The binder covers a largely helical surface of Avd, a diversity-generating retroelement protein from Planctomycetota. Leucines lie among charged and polar side chains here, with loop residues at the margins. The binder is a nanobody, numbered sequentially along its chain rather than by an antibody scheme. Nothing here was measured in a lab: all structures and effects on binding are computed.

Target sequence: MSESKNHQELIVITKTYDLILWSCNHTGKFPRNHRFVLGERLERNLYDLLELLIRSKYTKQRLELLEQANLLLEVLRFQMRLAKDLKCLKAESYGFAARALEEIGKLLGSWIKSSRPKV

Starting nanobody: EVQLVESGGGLVQAGGSLRLSCAASGSISSIFNMGWYRQAPGKQRVVVASIFDSGRALYSNSVKGRFTISRDNAKNTVYLQMNSLKPEDTAVYYCWLFTRGLEGYWGQGTQVTVSS

Co-folded model of the target and the binder:
Amino acid sequence: MSESKNHQELIVITKTYDLILWSCNHTGKFPRNHRFVLGERLERNLYDLLELLIRSKYTKQRLELLEQANLLLEVLRFQMRLAKDLKCLKAESYGFAARALEEIGKLLGSWIKSSRPKV
Amino acid sequence: EVQLVESGGGLVQAGGSLRLSCAASGSISSIFNMGWYRQAPGKQRVVVASIFDSGRALYSNSVKGRFTISRDNAKNTVYLQMNSLKPEDTAVYYCWLFTRGLEGYWGQGTQVTVSS
């Protein structure tokens, strides 16, 4: 029984959910000229990431969804950096988001490796 | 059953363009996502681009800025416009569709060959 695998899948989903809660609080404070483009894109991408991870838990074709999740995570890293550079996030807030994305990325990378067929 | 039919592959010189199409037919429940994967000789099949039913798209870093994915939801068709093609883009390109019922479907693949 893969209790530790199931636990790690739950951890990455939970961390993504928590990042959504954190991020939506911050995007709501973005200056108006960035809130409805960058802020909205951040929120939508985070929601899509969560949905990809949840669906990956319940399908045999999870590798394909996890690869898309990994691409989306890379977009999110750049968008969080952009939010800092446009002064939508203070340095400390960017640091928190960057560390959260890195933790999610490590868990996602492990999940992808364990989902690849053996050669 | 769902069937995916790709078209538009072929041989092209570096710097050229191709447009791939993939039409889905059959008993299709609600679509979550469609996309393109490719498999180069001796390598694993990897994601190139995907698009959600909302129209939001994702691209691998190797094709970003050169490829554009789009879809026609009414026709259950996905397209890949491939510009500035490089020899490294040579692969079999597979259409992919994932339903909200958690079922994924693959096309048979179409060969894209980019000569230098």

In the starting complex, the nanobody's CDR1 lies against the target's Glu51, Leu52 and Arg55, CDR2 reaches from Arg44 to Leu72, and CDR3 covers the stretch from Arg55 to Leu65. The framework takes part too, and it joins CDR1 and CDR2 in hydrogen bonding to the target's Gln68. Each trial makes a change to the best design so far, the incumbent, and is judged against it.

Provided L58M is present, the binder's hold on the target is predicted to loosen sharply. The binder's Leu58, in CDR2, rests against the target's Gln68 and Leu72. Methionine is also hydrophobic, but it is longer, unbranched and more flexible. The variant cannot be placed reliably on the target, so there are no new contacts to examine, and the leucine stays.

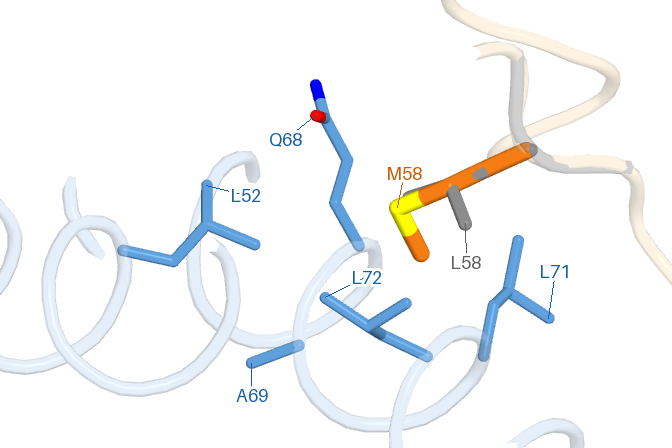
L58M laid onto the earlier design's pose, with the old side chain in gray, the new one in orange, and the target's Leu52, Gln68, Ala69, Leu71 and Leu72 in blue. In every panel, a dashed line is a polar contact in that particular model; the text goes by what most predictions agree on, which may be fewer bonds.

F32W improves predicted binding and becomes the incumbent. The binder's Phe32, in CDR1, sits against the target's Glu51, Leu52 and Arg55, and tryptophan keeps the same neighbors. Its broader ring plausibly covers more of the leucine and of the aliphatic stems of the charged residues. Elsewhere, the binder's Trp96 gains a hydrogen bond to the target's Gln61.

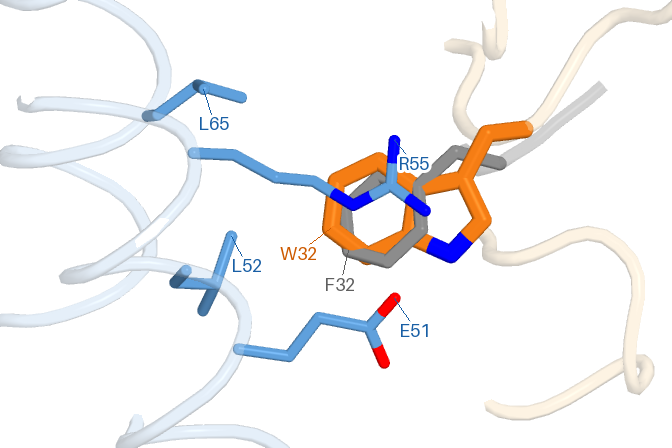
F32W beside the target's Glu51, Leu52, Arg55 and Leu65.

With Y105F, binding is expected to stay about level with the incumbent, which keeps its place. The binder's Tyr105, in CDR3, only grazes the target's Gln61, as does phenylalanine, so the hydroxyl seems to contribute little. The bond from the binder's Trp96 to Gln61 disappears at no evident cost, which suggests that it does not explain the benefit of Trp32 by itself.

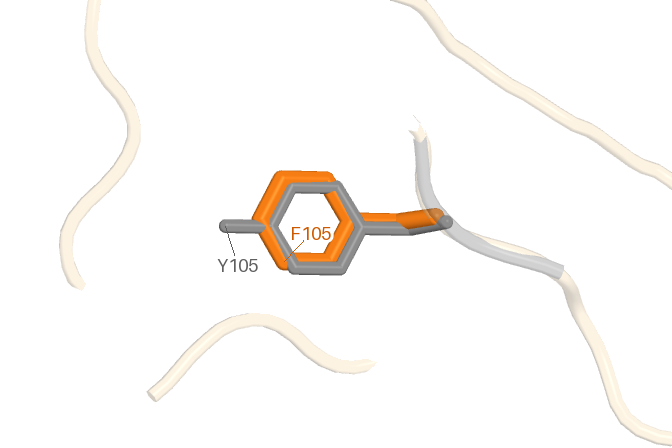
Y105F, with no target residue close enough to be drawn.

According to the structural model, L58P greatly decreases binding to the target and is dropped. Where the binder's leucine meets the target's Gln68 and Leu72, proline offers less reach, and it also restricts the backbone and removes an amide hydrogen. Any of these could matter, but no dependable complex emerges to tell them apart.

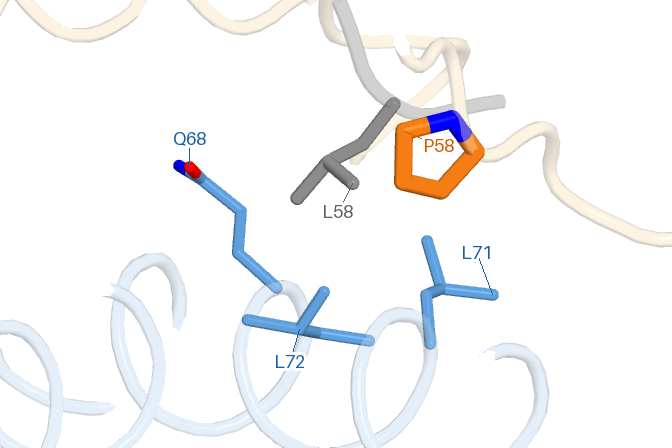
L58P with the target's Gln68, Leu71 and Leu72.

Next to the incumbent, the W96E variant is predicted to bind the target worse. The binder's Trp96, in CDR3, lies against the target's Glu64 and Leu65 and hydrogen bonds to Gln61. Glutamate still touches Gln61 and Glu64, but it gives up that bond and the leucine contact, and it brings a negative charge close to Glu64. Lost hydrophobic cover and repulsion are both likely costs. Other contacts shift as well: the binder's Thr99 and Arg100 gain backbone bonds to the target's Arg55, while its Arg56 loses a salt bridge to the target's Asp48. Tryptophan is retained.

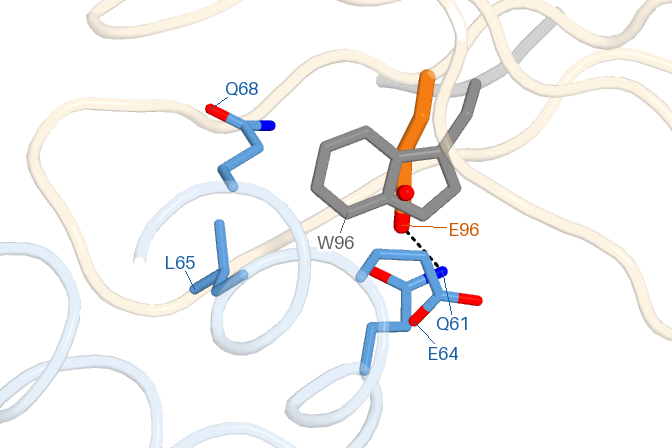
W96E among the target's Gln61, Glu64, Leu65 and Gln68.

All told, the F52Y variant binds the target far more weakly in the model, and it is set aside. In the incumbent, the binder's Phe52, in CDR2, leans on the target's Leu52. Tyrosine adds only a hydroxyl, yet the variant has no trustworthy position on the target. Perhaps the ring tip lacks room for that group, or a partner to bond with it.

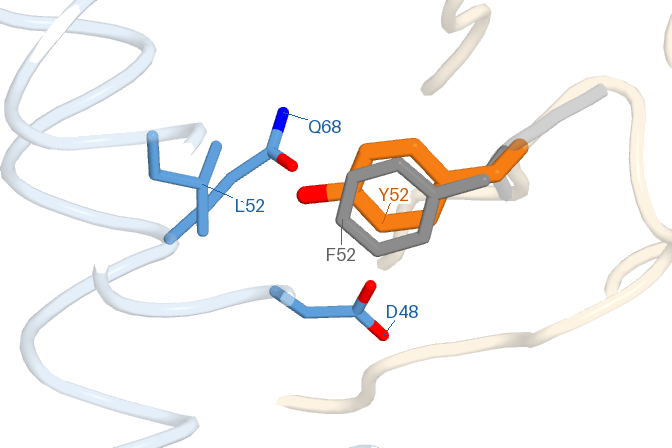
F52Y laid onto the earlier design's pose, near the target's Asp48, Leu52 and Gln68.

Provided S50Y is present, the binder's predicted hold on the target stays much the same, so the incumbent stands. The binder's Ser50, in CDR2, touches and hydrogen bonds to the target's Gln68. The much larger tyrosine bonds to the backbone of Gln68 and reaches Leu71 as well. In exchange, the binder's Val47 loses its backbone bond to the target's Glu67, its Leu58 leaves Gln68, and its Trp96 stops bonding to Gln61. Gains and losses appear to cancel.

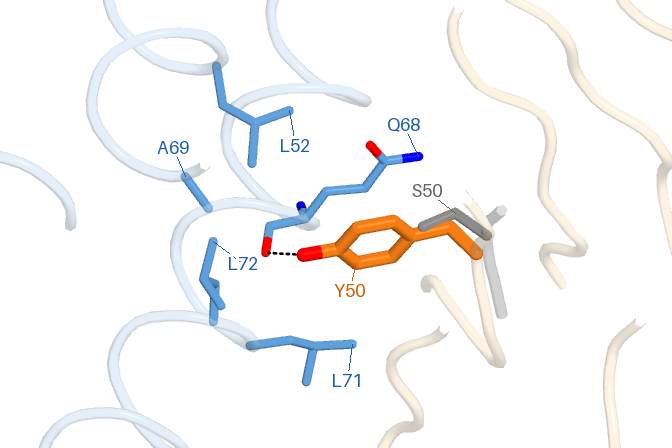
S50Y with the target's Leu52, Gln68, Ala69, Leu71 and Leu72.

N33Y severely weakens predicted binding and is not kept. The binder's Asn33, in CDR1, uses its compact amide to hydrogen bond to the target's Gln68. Tyrosine would hold its polar group much farther out, on a bulky ring. A lost bond or crowding could be responsible, though the modelled complex is too uncertain to show either.

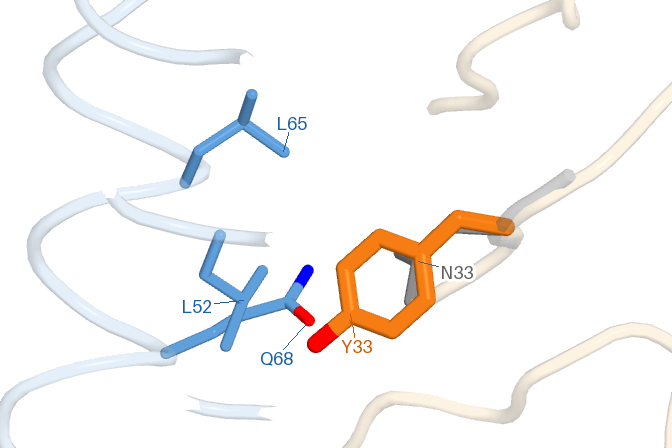
N33Y laid onto the earlier design's pose, near the target's Leu52, Leu65 and Gln68.

For L102F, binding is expected to remain roughly level with the incumbent. The binder's Leu102, in CDR3, lies against the target's Arg55 and Tyr58 and makes a backbone hydrogen bond to Thr59. Phenylalanine keeps the side-chain contacts but not the bond. Either hydrophobic shape seems acceptable here, and with nothing gained, leucine remains.

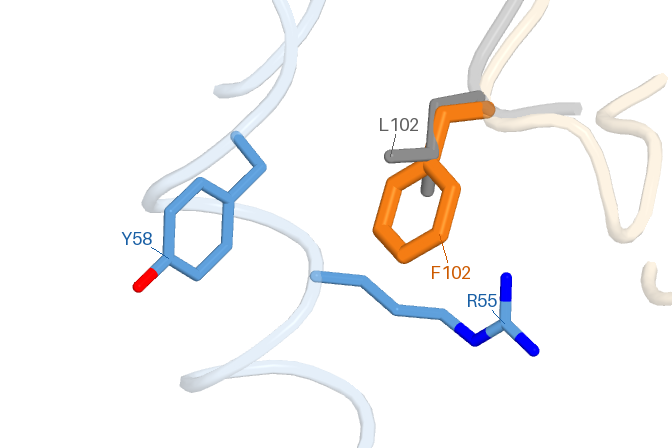
L102F beside the target's Arg55 and Tyr58.

According to the structural model, G104L decreases binding by a wide margin. The binder's Gly104, in CDR3, comes close enough to the target's Gln61 to form a backbone hydrogen bond. With leucine, the binder finds no convincing way to sit on the target. A side chain may obstruct that close approach, or the loop may need a conformation that glycine adopts most easily. Glycine stays.

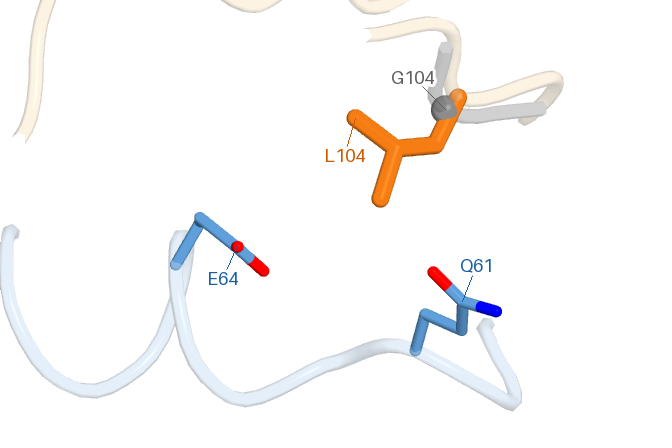
G104L with the target's Gln61 and Glu64.

Next to the incumbent, the F98Q variant is predicted to bind better, and it takes over, carrying Trp32 with it. The binder's Phe98, in CDR3, rests against the target's Arg55, Thr59 and Leu65. Glutamine gives up the leucine contact but hydrogen bonds to Arg55 and Thr59, so an amide that can both donate and accept seems to suit this partly polar spot better than a ring. The binder's Thr99 also gains a backbone bond to Arg55, while its Gly104 loses the one to the target's Gln61.

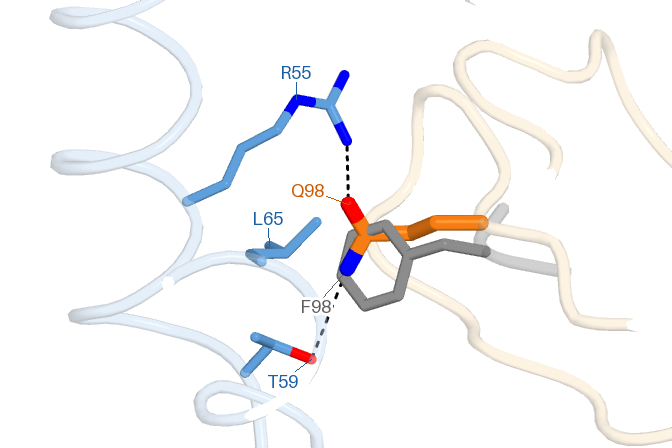
F98Q with the target's Arg55, Thr59 and Leu65.

All told, the G104M variant is computed to bind much more weakly and is discarded. The binder's Gly104 now only brushes the target's Gln61, whereas methionine presses against Thr59 and Gln61. That extra contact comes with losses: the binder's Gln98 no longer bonds to Thr59, its Trp96 no longer bonds to Gln61, and its Val47 leaves the target's Leu71. Together with the leucine result, this suggests that bulk here disturbs how the binder seats.

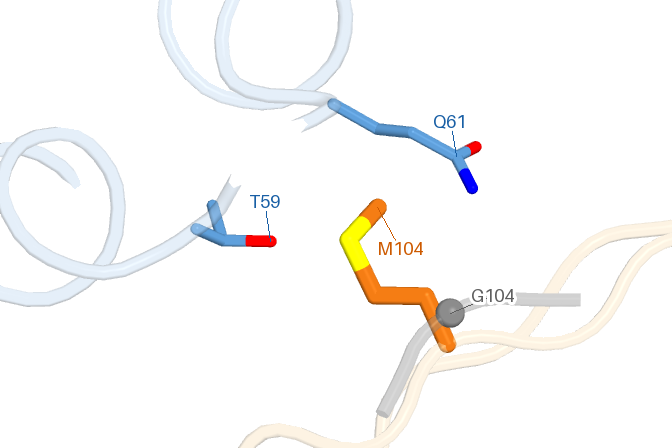
G104M beside the target's Thr59 and Gln61.

Provided F52T is present, the modelled hold on the target loosens drastically, and the incumbent is unchanged. The binder's Phe52 touches the target's Asp48 and Leu52 in this design. Threonine is short and polar and probably cannot fill that space, although the variant yields no reliable complex to inspect. Both replacements tried here introduce a hydroxyl and alter the shape, which points to a preference for the plain nonpolar ring.

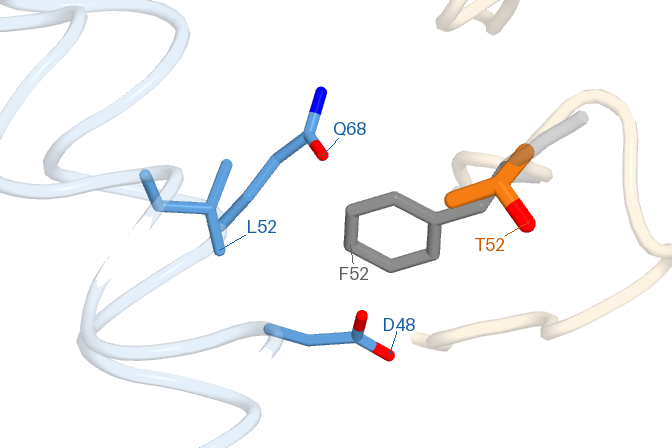
F52T laid onto the earlier design's pose, near the target's Asp48, Leu52 and Gln68.

L58M, now tried alongside Trp32 and Gln98, weakens predicted binding. This time the complex is well enough defined to read, and methionine meets the target's Gln68 and Leu72 just as the binder's leucine does. The contacts therefore do not explain the decline. Given the proline result too, leucine's particular shape may simply fit best, and it is kept.

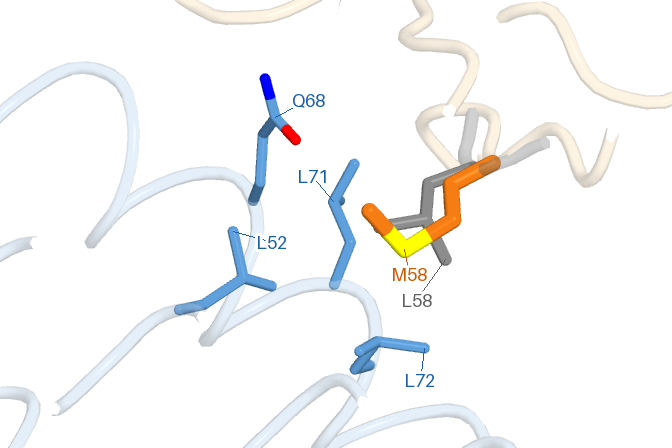
L58M with the target's Leu52, Gln68, Leu71 and Leu72.

With Y59F, binding is expected to stay close to that of the incumbent, and the change is not adopted. The binder's Tyr59, in CDR2, makes only glancing contact with the target's Leu71, and phenylalanine does likewise. The hydroxyl appears to matter little at this fringe of the interface.

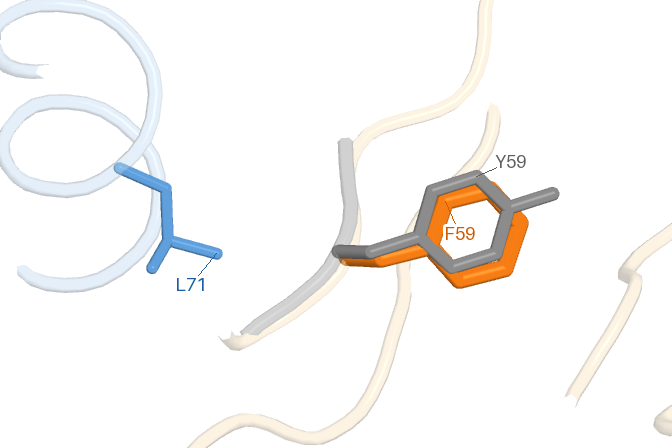
Y59F near the target's Leu71.

According to the structural model, S50K strongly decreases binding, so serine remains. The binder's Ser50 hydrogen bonds to the target's Gln68, but with lysine the placement of the whole binder becomes doubtful. Size alone is an unlikely cause, since tyrosine is tolerated here. Burying a positive charge among neutral neighbors is a more plausible one.

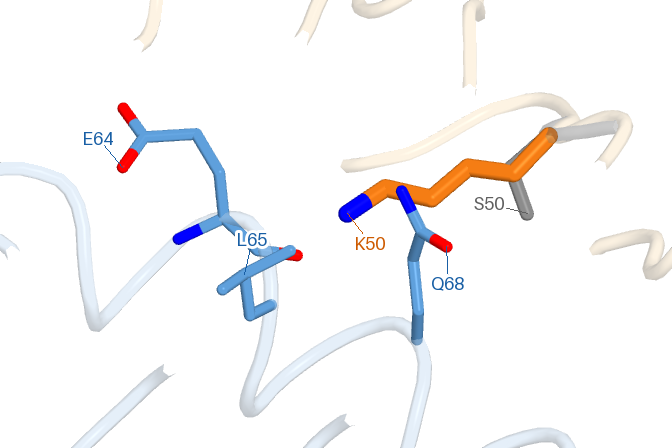
S50K laid onto the earlier design's pose, near the target's Glu64, Leu65 and Gln68.

The best design overall is F32W+F98Q. It is predicted to bind far better than the starting nanobody, and its interface is modelled with confidence. In this complex, the binder's Trp32 also hydrogen bonds to the target's Glu51, which a phenylalanine side chain cannot do.

Final nanobody: EVQLVESGGGLVQAGGSLRLSCAASGSISSIWNMGWYRQAPGKQRVVVASIFDSGRALYSNSVKGRFTISRDNAKNTVYLQMNSLKPEDTAVYYCWLQTRGLEGYWGQGTQVTVSS

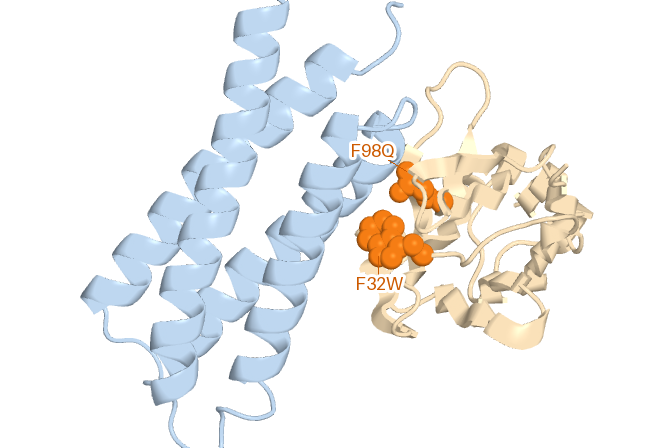
The whole final complex, with the target in pale blue, the binder in pale orange, and the side chains changed by F32W+F98Q as orange spheres.

The predictions favor a binder that covers this target's leucines with well-fitted hydrophobic side chains and meets its polar groups with neutral hydrogen-bonding partners. That means tryptophan at binder position 32 over the target's Glu51, Leu52 and Arg55, phenylalanine at 52 against Leu52, leucine at 58 against Leu72, and tryptophan at 96 over Glu64 and Leu65. On the polar side, it means glutamine at binder position 98 for the target's Arg55 and Thr59, and asparagine at 33 with serine or tyrosine at 50 for Gln68. The framework contacts and the salt bridge from the binder's Arg56 to the target's Asp48 are present in the final complex, but no trial changes those residues.

Binder positions 59, 102 and 105 each accept phenylalanine without predicted gain. The predictions argue against an acid at binder position 96, lysine at 50, tyrosine at 33 and bulk in place of Gly104, and against even conservative substitutes for the binder's Phe52 and Leu58.